# Swapping side chains on a minibinder for a DUF4806 protein

## The starting design

The starting design is a helical minibinder of 67 residues, and it has no reliably predicted position on its target, a DUF4806 domain-containing protein from Clupeocephala. Every structure here is computed, and every verdict on binding comes from a prediction of the interface, not a measurement.

Target: MGEMAEGRTPASGPATNQGPFPVQLPITNEEDFNEAEALLKTEAVRQKMIARLAMVGGTSSTCMIRRMLAAALTNGLACKFSWAGKAYKHSEAKLPFRDTCLQDCMFVASRQCDRKLTQQTFSDIVKNWLRYAPWRAGGLKKN

Starting binder: SPRLSKRYRRRVRRLAKKRLGKRGPLIEQIVEEFLERYARAAENGEDPNPGLEELVEERADELAEAQ

In silico complex, binder last:
């Protein structure tokens, strides 16, 4: 049991302690996604998410964005999304990712790492990642 | 079909090699994973080709970065 108080005054006034990150990643289901979206409407939470996503890294912008998506969403949840919210073929309707706070956080974080990244390039990468989620890893179940 | 399976295997290997170069064991790991994907798609009457290039690249990048 940790009973030790720090016992000292912060060295430089109130430290900017980001506090606990309030959104558990990866997000695994639609209910938790909706809760995360509500929290992200708060600028402080939005900035924490941007910082968290910017830490993901990658060897290229495409790899970085894919890693952010995988860090933020399980593949099962990703399968429920499309960019614009339209289903492919005769499958059920999808949730739109385009207009989410999480999408905005990812774009801002990606731009911090790649100042030349355009919205079009970012959205194309995300759109393809979501489109192919059904065929990624969880799609190899037998029968 | 053995002919279609061979063509699919060759394409996956080419895509993986493009990203992984001479890292043969990782290339063959990807080939095995995607052949399982092919077999499942055939069993379900599904097309195994949607997103193949993107998915192979994604997997190759994951394996390379896990080094």
């Amino acid at each position: 049991m940790g009973e030790m108080a720090e016992g000292r005054t912060p060295a430089s006034g109130p430290a900017t302690n980001q506090g606990p990150f309030p959104v558990q990643l990866p997000i695994t289901n639609e209910e938790d996604f909706n809760e995360a979206e509500a929290l992200l409407k708060t600028e402080a939470v939005r900035q924490k998410m941007i910082a968290r996503l910017a830490m993901v890294g990658g060897t290229s912008s495409t790899c970085m964005i894919r890693r952010m998506l995988a860090a933020a969403l399980t593949n099962g949840l990703a399968c429920k999304f499309s960019w614009a919210g339209k289903a492919y073929k005769h499958s059920e309707a999808k949730l739109p990712f385009r207009d989410t706070c999480l999408q905005d956080c990812m774009f801002v974080a990606s731009r911090q790492c790649d100042r030349k990244l355009t919205q079009q390039t970012f959205s194309d990468i995300v759109k393809n990642w979501l489109r192919y989620a059904p065929w990624r890893a969880g799609g190899l179940k037998k029968n | 079909s053995p002919r279609l399976s061979k063509r699919y295997r060759r394409r996956v290997r080419r895509l993986a090699k493009k990203r992984l170069g001479k890292r043969g064991p990782l290339i063959e790991q990807i080939v095995e994973e995607f052949l399982e994907r092919y077999a499942r798609a055939a069993e379900n009457g599904e097309d195994p080709n949607p997103g193949l290039e993107e998915l192979v690249e994604e997997r190759a990048d994951e394996l390379a970065e896990a080094q």

Each trial makes several swaps in the template, the best design so far. Target residues are always labelled as such, and all others belong to the binder.

## Helix 3 and the loop before it

Trial 1 is R37S+P50V+E54A, in helix 2, the loop and helix 3 respectively, with no dependable contacts to start from. The variant is predicted to bind more loosely than the template. It also fails to settle on the target, so contacts offer no explanation.

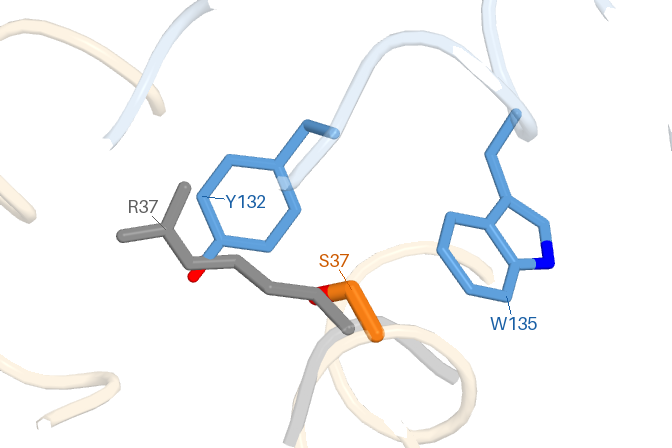
R37S near target Y132 and W135, with the old binder laid onto the new pose; in close-ups the old side chain is gray, the new one orange and target residues blue. These views use one predicted model apiece and draw its polar contacts as dashes; some don't hold up in repeat predictions, and the text doesn't count them.

Trial 2, G24T+P50V+E65F, changes helix 2, the loop and the end of helix 3 on the same unplaced design. Predicted affinity climbs sharply, and this becomes the template. V50 rests against target Y132 and W135, F65 lies on target G57, G58, T59 and R67, and T24 makes no lasting contact. Glycines leave backbone exposed, which plausibly suits a flat ring. No swap is isolated, though trial 1 suggests V50 is not sufficient.

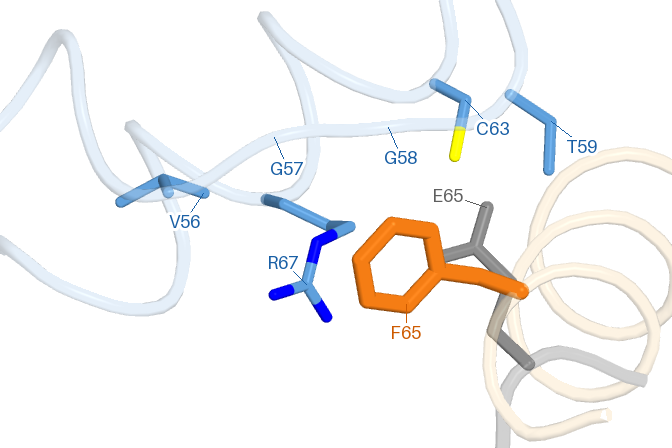
E65F with target V56, G57, G58, T59, C63 and R67.

Trial 3 is E54N+F65D. E54 forms a salt bridge with target R66 and touches target N128 and Y132, while F65 covers the target's glycine loop. Computed affinity is far lower than the template's. N54 keeps only target Y132, D65 pairs with target R67, and E58 loses its hydrogen bond to target W129. Neither the new charge pair nor new helix 2 contacts seem to repay these losses.

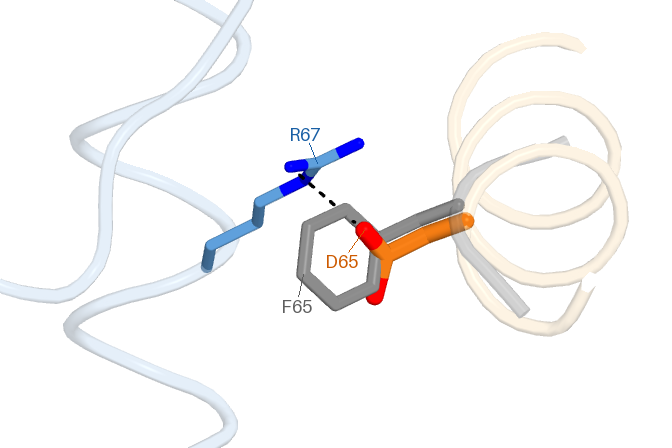
F65D with target R67, the old binder laid onto the new pose.

Trial 4, V50P+E54F+F65E, replaces the same two residues along with the valine on target Y132 and W135. Against the template, the prediction is worse. P50 retains only target W135, F54 packs against target R66, N128, W129 and Y132, and E57 loses its salt bridge to target R66. E65 hydrogen-bonds to target T59 and pairs with target R67. Position 54 evidently has room for a ring, but the lost packing at 50 and 65 may outweigh it.

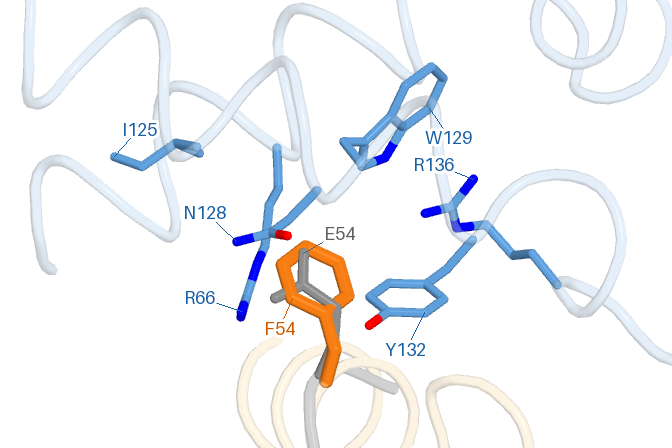
E54F with target R66, I125, N128, W129, Y132 and R136.

Trial 5 is S5A+E46D+F65E. Neither S5 in helix 1 nor E46 in the loop holds a contact, whereas F65 sits on the target's glycine loop. The variant will presumably bind much more weakly. No reliable pose remains. Losing the ring is the likeliest cause, although E65 keeps a pose in trial 4, so the accompanying swaps probably matter.

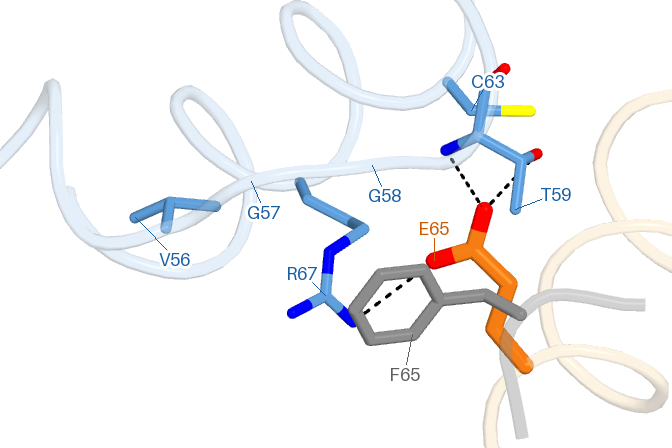
F65E with target V56, G57, G58, T59, C63 and R67.

## Helix 2 and the middle of helix 3

Trial 6 is N44E+E46L+E58Q. N44 and E46 have no stable partners, but E58 touches target R66, hydrogen-bonds to target W129 and forms a salt bridge with target R136. The model has this variant binding far more loosely. Its placement becomes uncertain, perhaps because neutral glutamine cannot balance the nearby arginines.

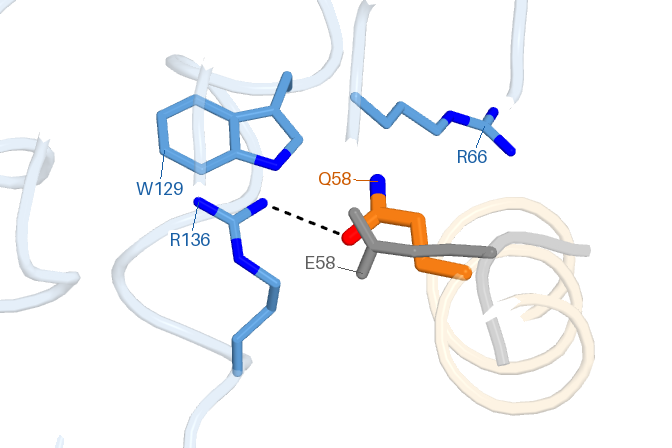
E58Q with target R66, W129 and R136.

Trial 7, F34R+E43A, changes two helix 2 residues that make no regular contact with the target. Predicted affinity slips. R34 hydrogen-bonds to the backbone of target W135 and R37 to that of target P134, while A43 stays clear. These gains do not explain the result; F34 may support the binder's own fold.

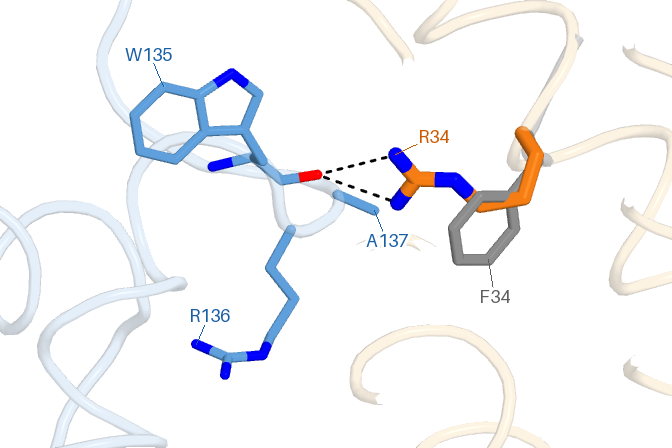
F34R with target W135, R136 and A137, the old binder laid onto the new pose.

Trial 8 is E46A+V50S+E57R. E46 is free, V50 lies against target Y132 and W135, and E57 pairs with target R66. Expected affinity is far below the template's. The binder no longer has a dependable position. Serine offers the aromatic rings little nonpolar surface, and R57 would face a like charge, so either could be responsible.

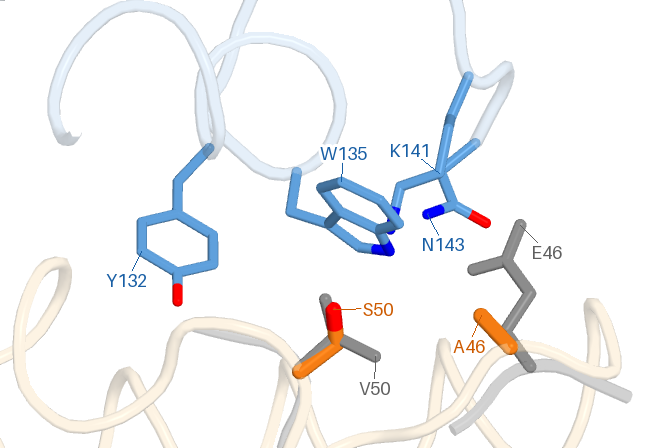
V50S and E46A with target Y132, W135, K141 and N143, the variant laid onto the earlier design's pose.

Trial 9, L55A+F65Q, replaces a leucine packed against target W135 and R136 and the ring on the target's glycine loop. The computed result is much worse than the template's. The pose is unresolved, plausibly because two hydrophobic anchors go at once.

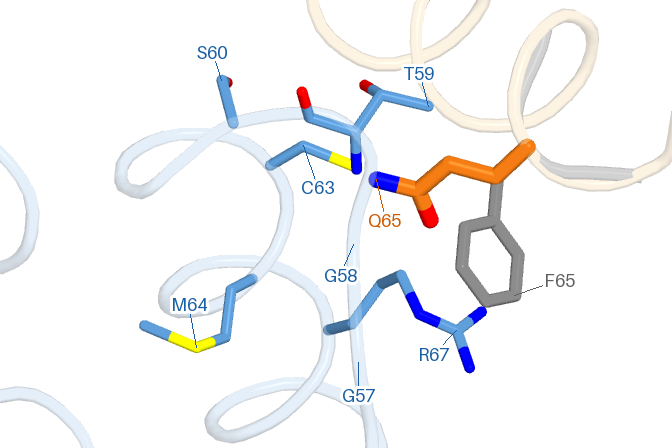
F65Q with target G57, G58, T59, S60, C63, M64 and R67, the variant laid onto the earlier design's pose.

Trial 10 is R37Y+N44E+L55N. R37 hydrogen-bonds to the backbone of target W135, N44 is unengaged, and L55 touches target W135 and R136. Weaker binding is predicted. The binder adopts a different pose, with Y37 against target R131, Y132 and W135, E44 paired with target R131, and N55 hydrogen-bonded to target R66 and N128. The leucine may be what favors the template's arrangement.

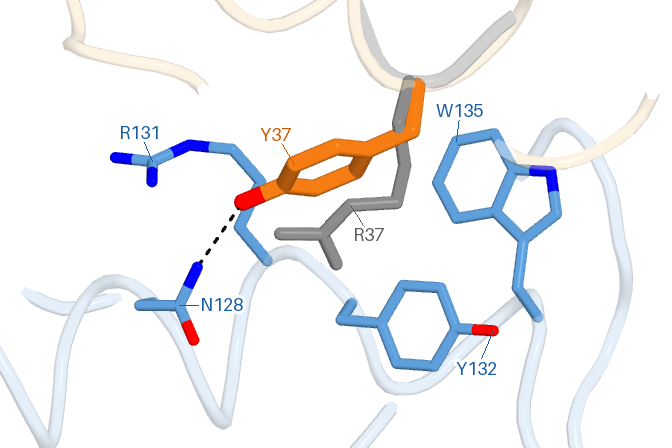
R37Y with target N128, R131, Y132 and W135, the old binder laid onto the new pose.

Trial 11, R40Y+L55W, puts rings in place of an arginine with no fixed partner and the leucine on target W135 and R136. The variant is modelled as binding much more loosely. It finds no clear pose. Smaller, polar and now bulkier replacements of L55 all appear in losing variants, suggesting a close fit for leucine, though none is tested alone.

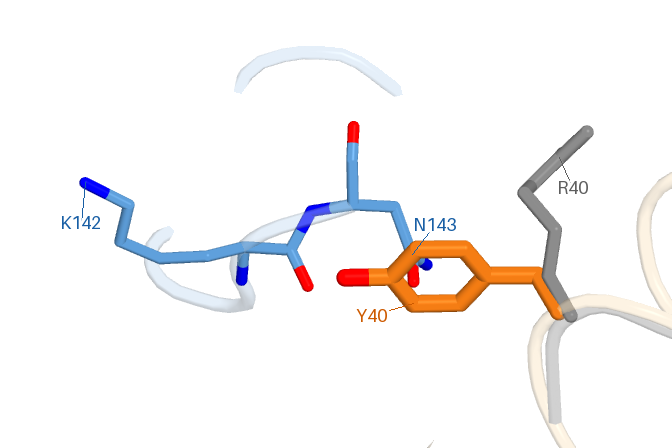
R40Y with target K142 and N143, the variant laid onto the earlier design's pose.

Trial 12 is E57D+E58Q, changing the glutamates that pair with target R66 and R136 respectively. Computed affinity drops steeply. D57 keeps its salt bridge, but Q58 makes only a hydrogen bond to target R136 and loses target W129. As in trial 6, the missing charge at 58 is the likely cost.

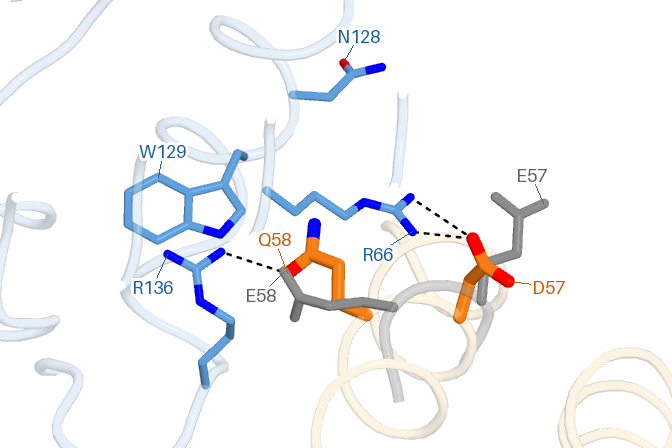
E58Q and E57D with target R66, N128, W129 and R136.

## Around target R66 and W135

Trial 13 is K6R+E46Y+E54Y. K6 and E46 have no consistent contacts, while E54 pairs with target R66 and touches target N128 and Y132. Predicted affinity is higher, and the variant becomes the template. Y54 packs against all three and hydrogen-bonds to target R66 and the backbone of target W129. Y46 reaches target L140 and K141, and R6 remains free. The tyrosines' contacts seem to outweigh several losses, including E57's salt bridge and V50's contact with target Y132.

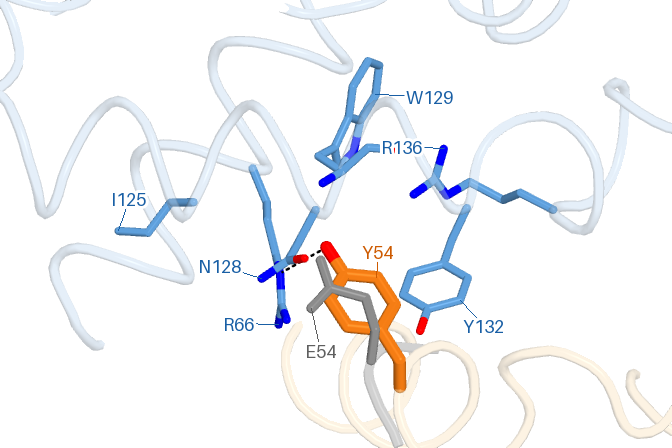
E54Y with target R66, I125, N128, W129, Y132 and R136.

Trial 14, V50W+E58W, enlarges the valine on target W135 and the glutamate among target R66, W129 and R136. Against the template, the prediction is far worse. W50 touches target Y132 and W135, but W58 only packs against target R136, and Y54 loses its backbone hydrogen bond. Despite added contacts elsewhere, bulk appears a poor substitute for the charge at 58.

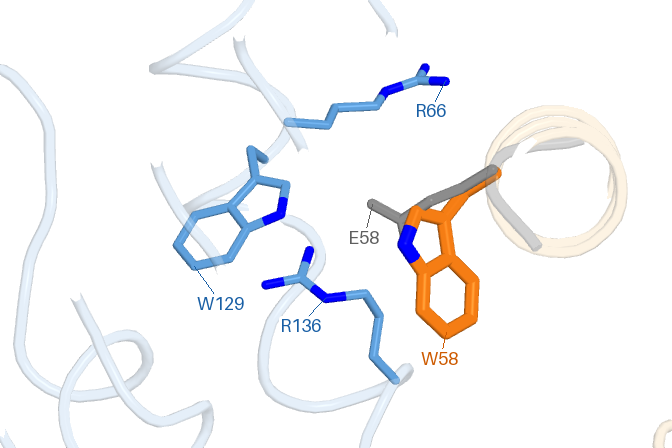
E58W with target R66, W129 and R136.

## The end of helix 2

Trial 15 is R37A+Y46E. R37 hydrogen-bonds to the backbone of target W135, and Y46 lies on target L140 and K141. Much stronger binding is expected, and this is the new template. A37 touches target A137, and the restored E46 packs against and hydrogen-bonds to target W135. R40 gains a hydrogen bond to the backbone of target A137, and A41 makes a backbone-to-backbone one with target G138. The small alanine may let helix 2 approach this loop, though the two swaps cannot be separated.

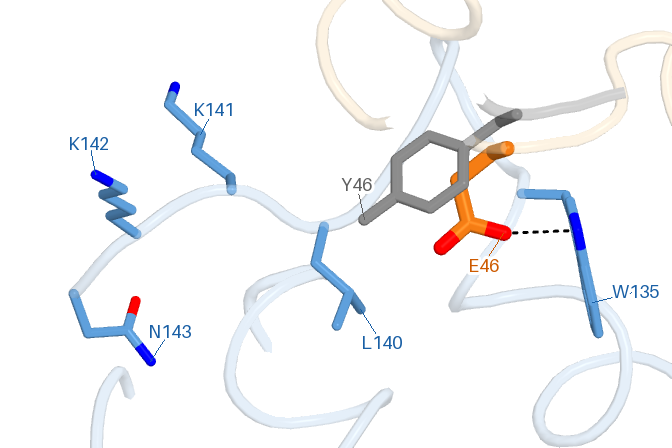
Y46E with target W135, L140, K141, K142 and N143.

Trial 16, R40H+A41S, changes the residues bonded to the backbone of target A137 and G138. The variant is predicted to bind more loosely. H40 only grazes target K142, S41 disengages, and A37, N44 and E46 also lose contacts. Histidine probably lacks arginine's reach, and these neighbouring contacts seem to depend on one another.

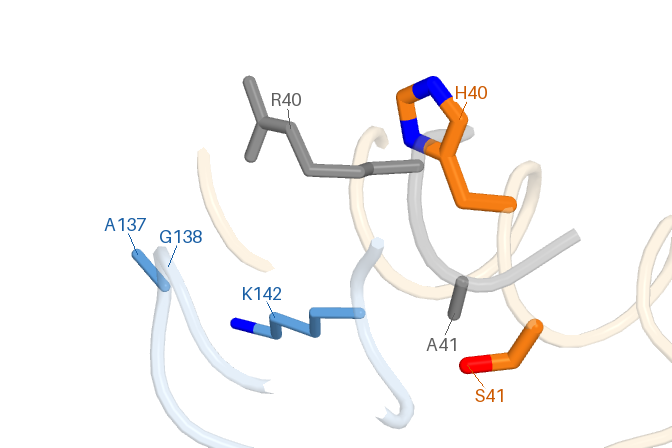
R40H and A41S with target A137, G138 and K142.

Trial 17 is A37G+A41Y+D47Y. A37 rests on target A137, A41 meets target G138, and D47 brushes target W135. Modelled affinity falls. The pose shifts: Y41 packs against target W135, G138 and G139, G37 scarcely reaches target G138, and Y47 has no partner. R40 and N44 lose their hydrogen bonds to the target backbone, perhaps because the ring displaces the loop or glycine loosens the helix.

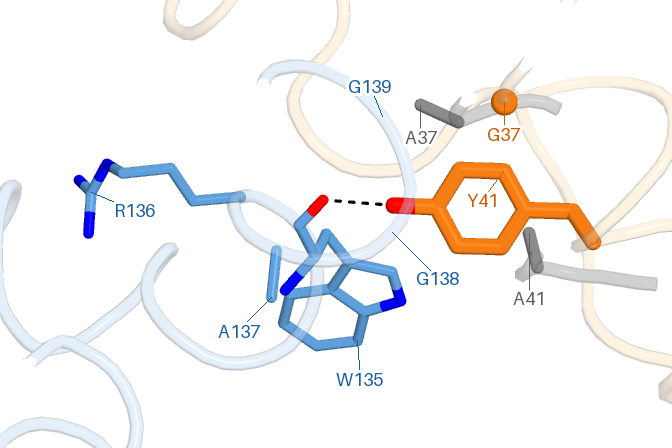
A41Y and A37G with target W135, R136, A137, G138 and G139.

## The whole interface

The best design comes from trial 15 and carries K6R+G24T+R37A+P50V+E54Y+E65F, with position 46 back at glutamate. It has a confidently modelled interface and is predicted to bind far better than the start.

Final binder: SPRLSRRYRRRVRRLAKKRLGKRTPLIEQIVEEFLEAYARAAENGEDPNVGLEYLVEERADELAFAQ

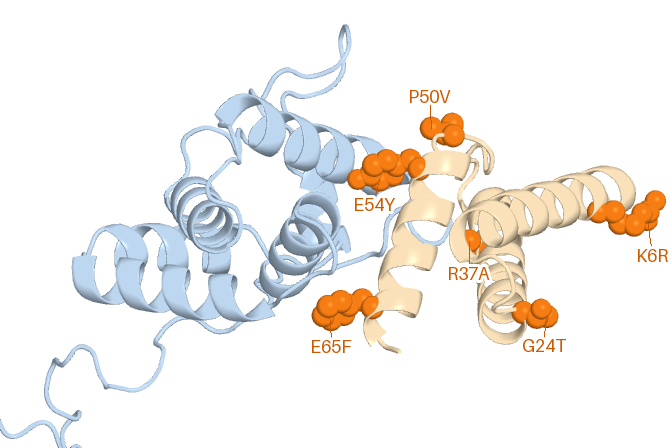
The final complex, with the target pale blue, the binder pale orange and side chains that differ from the start as orange spheres.

Along helix 3, the predictions favor phenylalanine at 65 over target G57, G58 and R67, and tyrosine at 54 against target R66, N128, W129 and Y132. They also favor acids facing the target's arginines, with E58 at target R136 and D61 at target R66. Around target W135, they prefer moderately sized hydrophobic residues, V50 and L55, together with a hydrogen bond from E46. At the target's A137–G138 loop, they favor small alanines at 37 and 41, with R40 and N44 bonding to the backbone. R6 and T24 have no demonstrated role at the interface.

The predictions argue against a polar residue at 65, losing the charge at 58, replacing L55, or crowding position 41. Because the swaps come in groups, these preferences are inferences, and extra contacts are no guarantee of a better prediction when they displace existing ones.